Q: An arginine on one of the target's strands, flanked by a tyrosine and a lysine, stands out at this site. What protein is it in, and what faces it?

A: It belongs to a bacterial protein with a putative restriction endonuclease domain, and the binder is a nanobody. All structures and binding effects here are model predictions, so experiments might disagree.

Q: These are the sequences, each numbered sequentially rather than by an antibody scheme.

Target: MEEKLLKPPLVVFEVISPSTREKDEKLKKEIYEREGISYLVLVYPDLKKAKIYRLTDNGYRKIFDAVKDKFAFELQGCAVELDFSQVWV

Starting nanobody: QVQLVESGGGLVQPGGSLRLSCAASGSTSGITVMGWYRQAPGEQRESVASMESTGIAYYADSVKGRFTISRDNAKNTVALQMNSLKPEDTAVYYCHAVESEDNYEDDYWGQGTQVTVSS

Folding the sequences together gives this model.
């Protein structure tokens, strides 16, 4: 499925390895906080789950865990929908 | 430590309504997000709805327009109004809270309440 291409610095997807999970999560959040990335999606292929984070003045907050349902991102008056049932192949 | 107590589950016919409620107690000052997850038999637990302390709400696509999350920050409570219920909404529903600070998070869970929508 073609996802609508928004080429903004607003959403990043990162795959998290089981062997380095805690370190990767902390490091990625720190990096993307400095870059001002509005949404960070951490993808866990081994768990078939994604954690969705929104950036705030106090760092990232986890707002949603997605497994198979769709989730829509709000990006400056535009919504981008992701169907997580299609992610875990 | 945060403790979550849910109520409001039950058995309902398709098209019916239920309201789930959840109260947080303990060290609640750090709670940034409250919400609801559900788990059907044989499935993973996943988000249904969540709300930030600022009032920003998020919904799974399958429940948009039918479920409404609300939150009372002074009482540290969250509720889920579930309308137009369908058999596929049958699941154990869990209250959830996130404590966040400086990219650090802790998740807290209720014991779950069964919602059954019989056809």
């Amino acid at each position: 499925m073609e996802e609508k291409l928004l080429k903004p610095p607003l959403v990043v997807f990162e795959v998290i390895s089981p062997s380095t999970r805690e370190k990767d999560e902390k490091l990625k959040k720190e990096i993307y906080e400095r870059e001002g990335i509005s949404y960070l999606v951490l993808v866990y292929p081994d768990l078939k789950k994604a954690k969705i984070y929104r950036l705030t003045d106090n760092g990232y907050r986890k707002i949603f865990d997605a497994v198979k349902d769709k989730f829509a991102f709000e990006l400056q008056g535009c919504a981008v929908e992701l169907d997580f049932s299609q992610v875990w192949v | 430590q945060v403790q979550l107590v849910e109520s409001g589950g039950g058995l309902v016919q398709p098209g019916g309504s239920l309201r789930l409620s959840c109260a947080a107690s303990g060290s609640t000052s750090g709670i940034t997000v409250m919400g609801w997850y559900r788990q059907a038999p044989g499935e993973q637990r996943e988000s249904v709805a969540s709300m930030e302390s600022t009032g920003i709400a998020y919904y799974a696509d399958s429940v948009k327009g039918r479920f409404t999350i609300s939150r009372d920050n002074a009482k540290n409570t969250v509720a889920l109004q579930m309308n137009s219920l369908k058999p596929e909404d049958t699941a154990v529903y869990y209250c959830h809270a996130v404590e966040s600070e400086d990219n650090y998070e802790d998740d807290y869970w209720g014991q779950g309440t069964q919602v059954t929508v019989s056809s």

How do they meet?

A: That arginine, R61, touches the binder's T32 and pairs with its E52. The binder's framework and CDR2 lie along target I63 to F71, while CDR3 reaches target K29, Y53 and K62. Each design makes replacements in the incumbent, the best binder so far.

Q: What do T32I in CDR1 and S50D in CDR2 do?

A: Predicted affinity is much lower, with no reliable pose. Binder T32 rests on target R61, and S50 hydrogen-bonds to target I63's backbone. A carboxylate may be hard to bury there, though either replacement could be responsible.

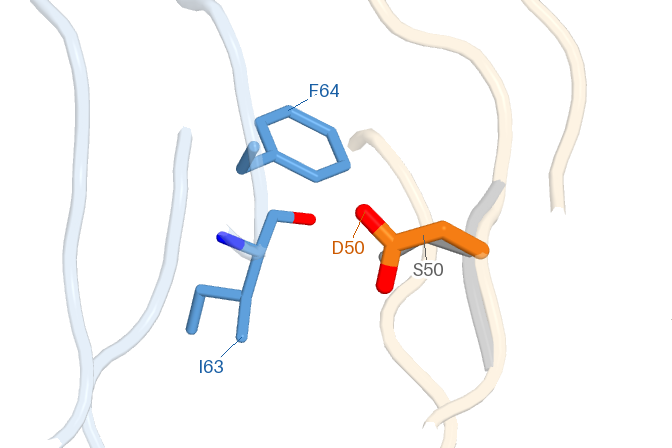
S50D near target I63 and F64, overlaid on the earlier pose, with the old side chain gray, the new orange and the target blue. Each close-up shows one of several predicted models, with close polar atoms joined by dashes; the text follows the consensus of the predictions, so the two can differ.

Q: And T32Q with S50L?

A: The pair lowers predicted affinity. Q32 still touches target R61, but L50 trades serine's hydrogen bond for packing on target I63 and F64. Binder E52 also loses its salt bridge to R61, so the added bulk may disturb neighbors.

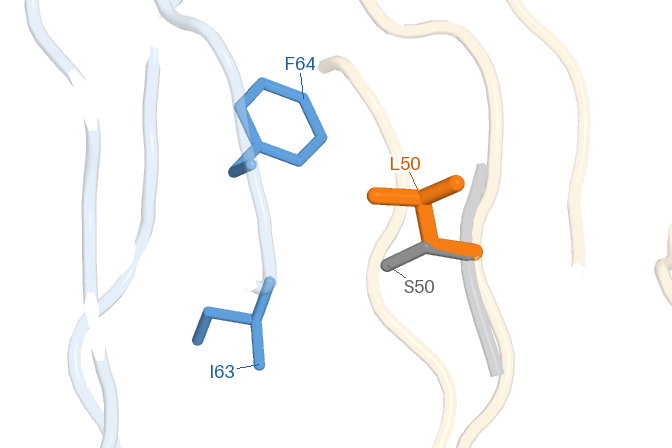
S50L beside target I63 and F64.

Q: What about V33Q in CDR1 and S100D in CDR3?

A: Predicted affinity falls sharply, and no dependable pose emerges. Both original residues only graze the target around R61, so their contacts do not explain the drop.

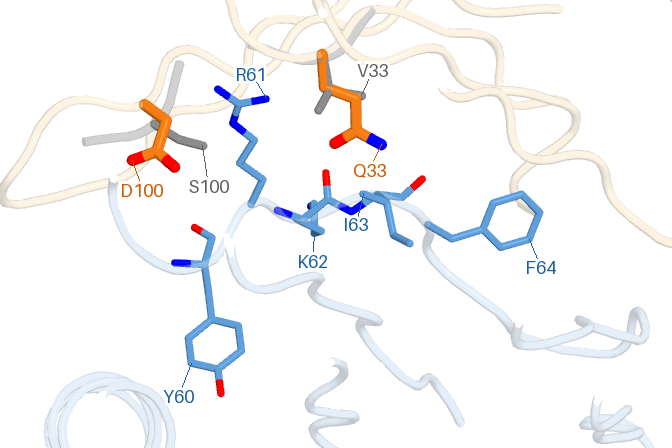
V33Q and S100D overlaid on the earlier pose, near target Y60 to F64.

Q: How do Y58Q in CDR2 and N103Y in CDR3 fare?

A: Predicted affinity is higher, making this the incumbent. The pose shifts. Q58 gives up tyrosine's hydrogen bond to target R54 for one to A72's backbone. Y103 leaves asparagine's partners, target K29, E33 and Y60, to pack on K26 and hydrogen-bond to E30. A ring may suit that helix's long side chains, but neither replacement is tested alone.

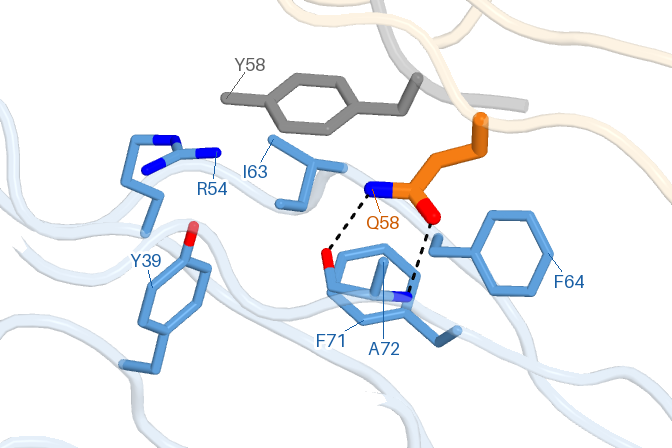
Y58Q among target R54, I63, F64, F71 and A72.

Q: What follows from E105Y and D107G in CDR3?

A: Predicted affinity is far lower, and the pose becomes uncertain. Binder E105 forms salt bridges with target K29, K51 and K62, and D107 with K62. Removing both acids probably leaves these lysines without partners.

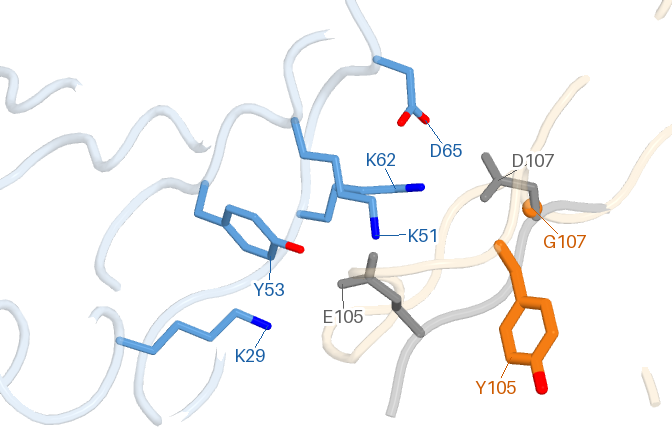
E105Y and D107G overlaid on the earlier pose, near target K29, K51, Y53 and K62.

Q: How about S50L with V98F in CDR3?

A: This design has lower predicted affinity. L50 presses on target F64, which serine only brushes, and F98 spreads beyond valine's partner, target K62, across I63 to D65. Binder D107 loses its salt bridge to K62, perhaps through crowding.

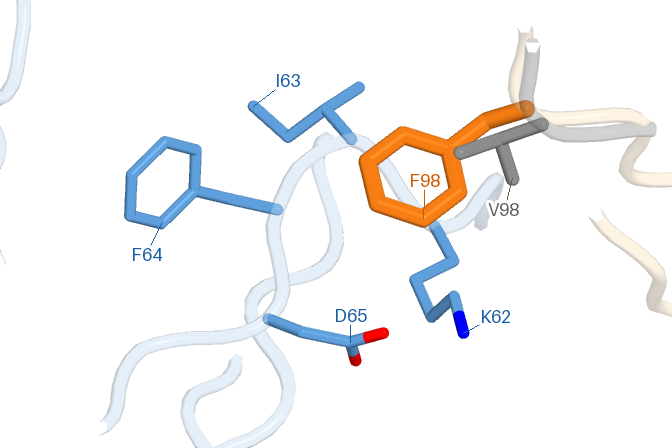
V98F against target K62 to D65.

Q: What happens with E52L and D107E?

A: Predicted affinity rises, and both are carried forward. In a shifted pose, L52 packs on target T56 and R61, replacing glutamate's salt bridge to R54. The longer E107 keeps the bridge to target K62 and adds packing, while binder Y37 regains a hydrogen bond to target D65. Contact with the hydrocarbon stems of these basic residues may outweigh the lost charge pair.

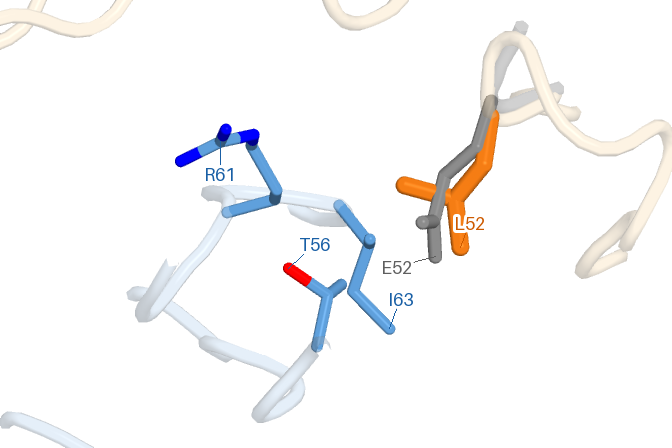
E52L near target T56, R61 and I63, with the old binder overlaid on the new pose.

Q: And S100D with Y103S?

A: Predicted affinity drops steeply. D100 adds a salt bridge to target R61, which serine merely touches. However, S103 has no lasting contact, whereas tyrosine now covers target K26, K29, E30 and E33. Losing that cover is a plausible cause, though binder L52 also loses its packing.

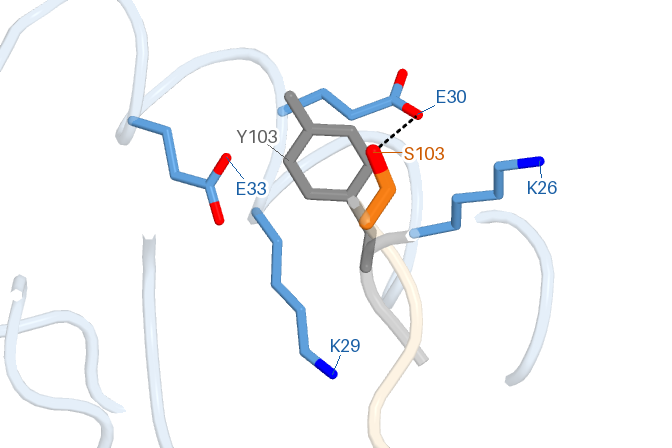
Y103S facing target K26, K29, E30 and E33.

Q: What do L52F and Y59H in CDR2 give?

A: They give much lower predicted affinity and no trustworthy pose. Binder Y59 hardly reaches target F64, while L52 fits against target T56 and R61. A rigid ring may not fit there, but the histidine could also matter.

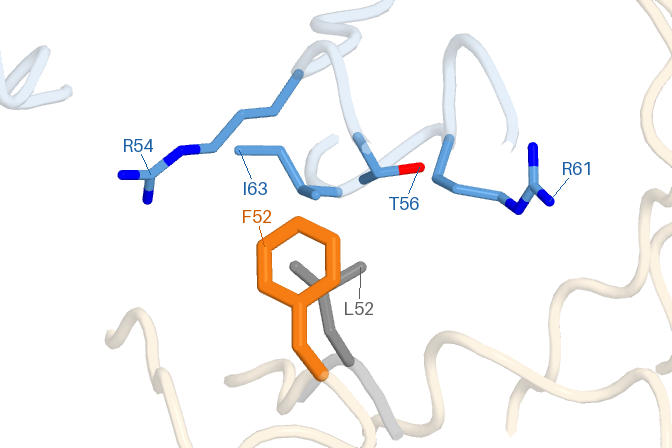
L52F near target R54, T56, R61 and I63.

Q: What about Q58Y, restoring the tyrosine, with S100T?

A: Predicted affinity is higher, so this becomes the incumbent. Like glutamine, Y58 touches target I63 and F71, but it reaches R54 instead of F64. T100 keeps serine's contact with target R61. Either the ring or the extra methyl could improve the fit.

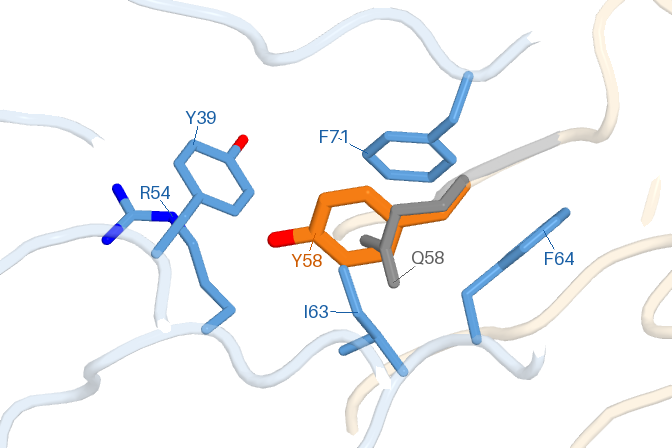
Q58Y among target Y39, R54, I63, F64 and F71.

Q: How do T32D and Y104D in CDR3 compare?

A: Predicted affinity is essentially unchanged, and the incumbent stays. D32 adds a salt bridge to threonine's contact with target R61, while D104 loses tyrosine's packing on target K26. The effects may cancel.

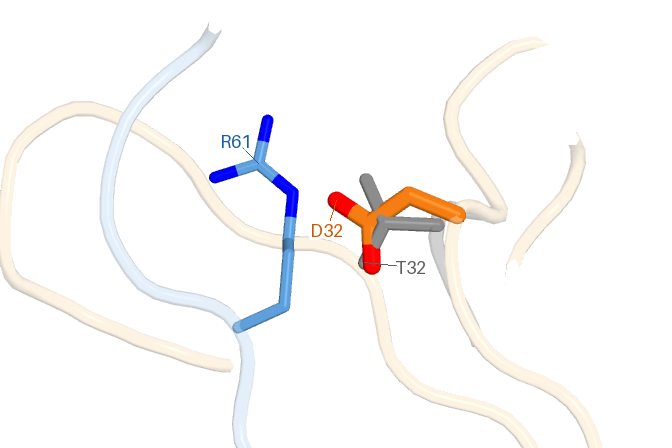
T32D beside target R61.

Q: And Y58V with Y103H?

A: Predicted affinity goes down. V58 keeps target I63 and F71 but misses R54. H103 preserves tyrosine's hydrogen bonds yet no longer packs on target E33. Both smaller side chains seem to cover too little.

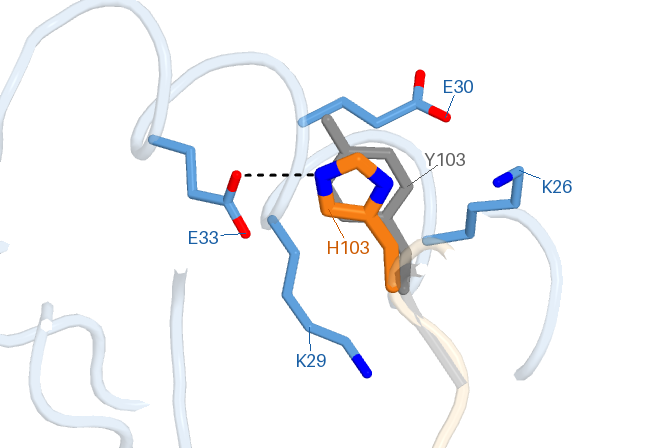
Y103H against target K26, K29, E30 and E33.

Q: What comes of Y104S and E105T?

A: Predicted affinity is far lower. Neither new residue holds the target. Binder Y104's packing on target K26 goes, as do E105's salt bridge to target K29 and hydrogen bond to Y53. Since the earlier Y104D pair is tolerated, losing the glutamate is the likelier cause.

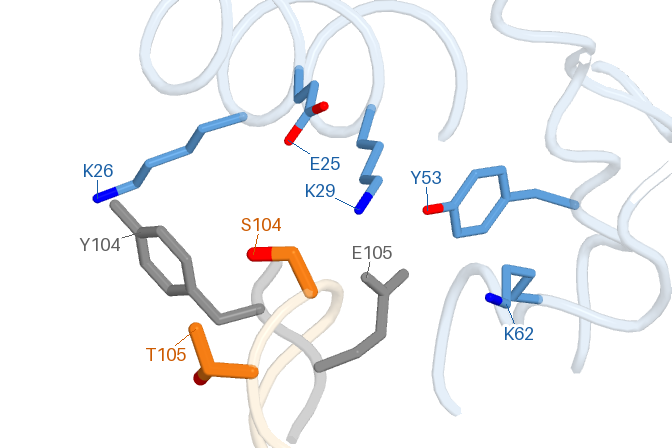
E105T and Y104S near target E25, K26, K29, Y53 and K62.

Q: How does V98F do alongside Y103N?

A: Predicted affinity decreases. F98 packs on target R61 and K62, where valine barely reaches K62. But N103 only skims target E30, abandoning tyrosine's broad contact, and binder Y104 leaves target K26. CDR3 probably loses its hold on the helix.

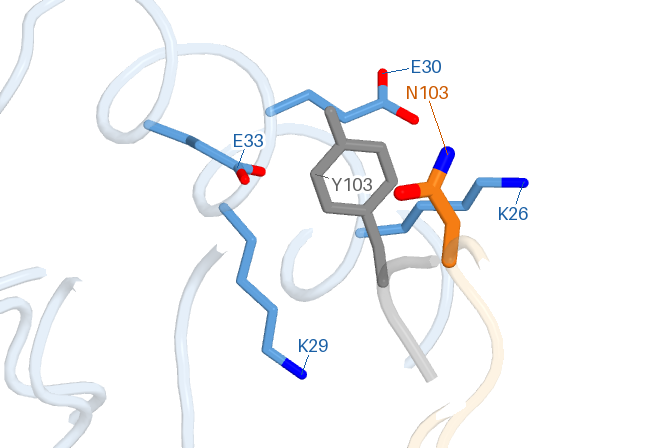
Y103N facing target K26, K29, E30 and E33.

Q: What about Y58F and T100K?

A: The result is lower predicted affinity. F58 keeps tyrosine's partners and adds target F64. K100 touches target R61 as threonine does, but brings positive charges together, a possible penalty.

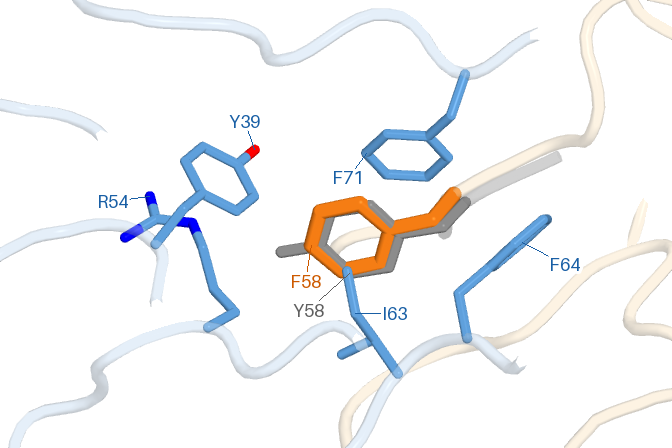
Y58F near target R54, I63, F64 and F71.

Q: And Y58F with Y103E?

A: Predicted affinity is lower. F58 adds target Y39 and F64. E103 exchanges tyrosine's packing for a salt bridge to target K26, but sits near the like-charged E30. Both Y58F designs fall short, so the missing hydroxyl may matter too.

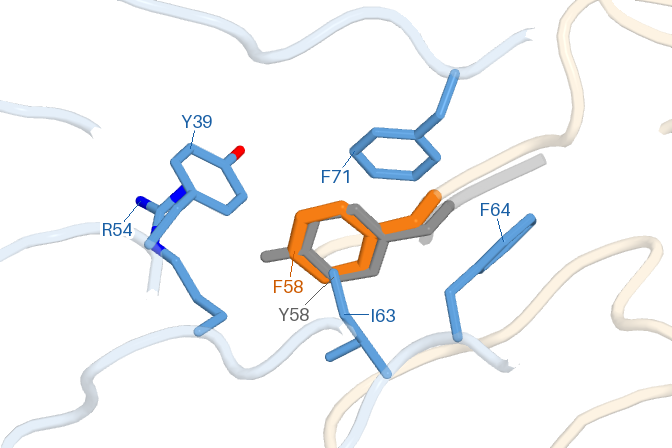
Y58F among target Y39, R54, I63, F64 and F71.

Q: Which design is best overall?

A: The incumbent carrying E52L, S100T, N103Y and D107E, with Y58 restored. Its predicted affinity is much higher than the starting nanobody's, and its modelled interface is confident.

Final nanobody: QVQLVESGGGLVQPGGSLRLSCAASGSTSGITVMGWYRQAPGEQRESVASMLSTGIAYYADSVKGRFTISRDNAKNTVALQMNSLKPEDTAVYYCHAVETEDYYEDEYWGQGTQVTVSS

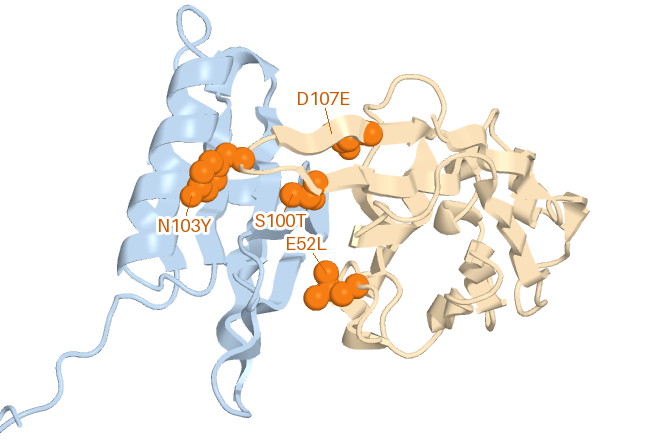
The final complex, with the target pale blue, the binder pale orange and side chains differing from the start as orange spheres.

Q: What does this target want from a binder?

A: The predictions favor tyrosine at binder position 103, spanning target K26, K29, E30 and E33, and acids at 105 and 107 for target K29 and K62. Around target R61 they favor modest, uncharged side chains: leucine at 52 and threonine at 100. Tyrosine at 58 covers target R54, I63 and F71, and a small serine at 50 bonds to I63's backbone. Binder Y37, E43, S47, D61 and S62 hold target D65 to K70, though none is varied.

Because replacements come in pairs, individual blame is uncertain. Still, the predictions argue against added bulk at 50 or 98, a ring at 52, either charge at 100, a smaller residue at 103, and stripping the acids from 105 and 107.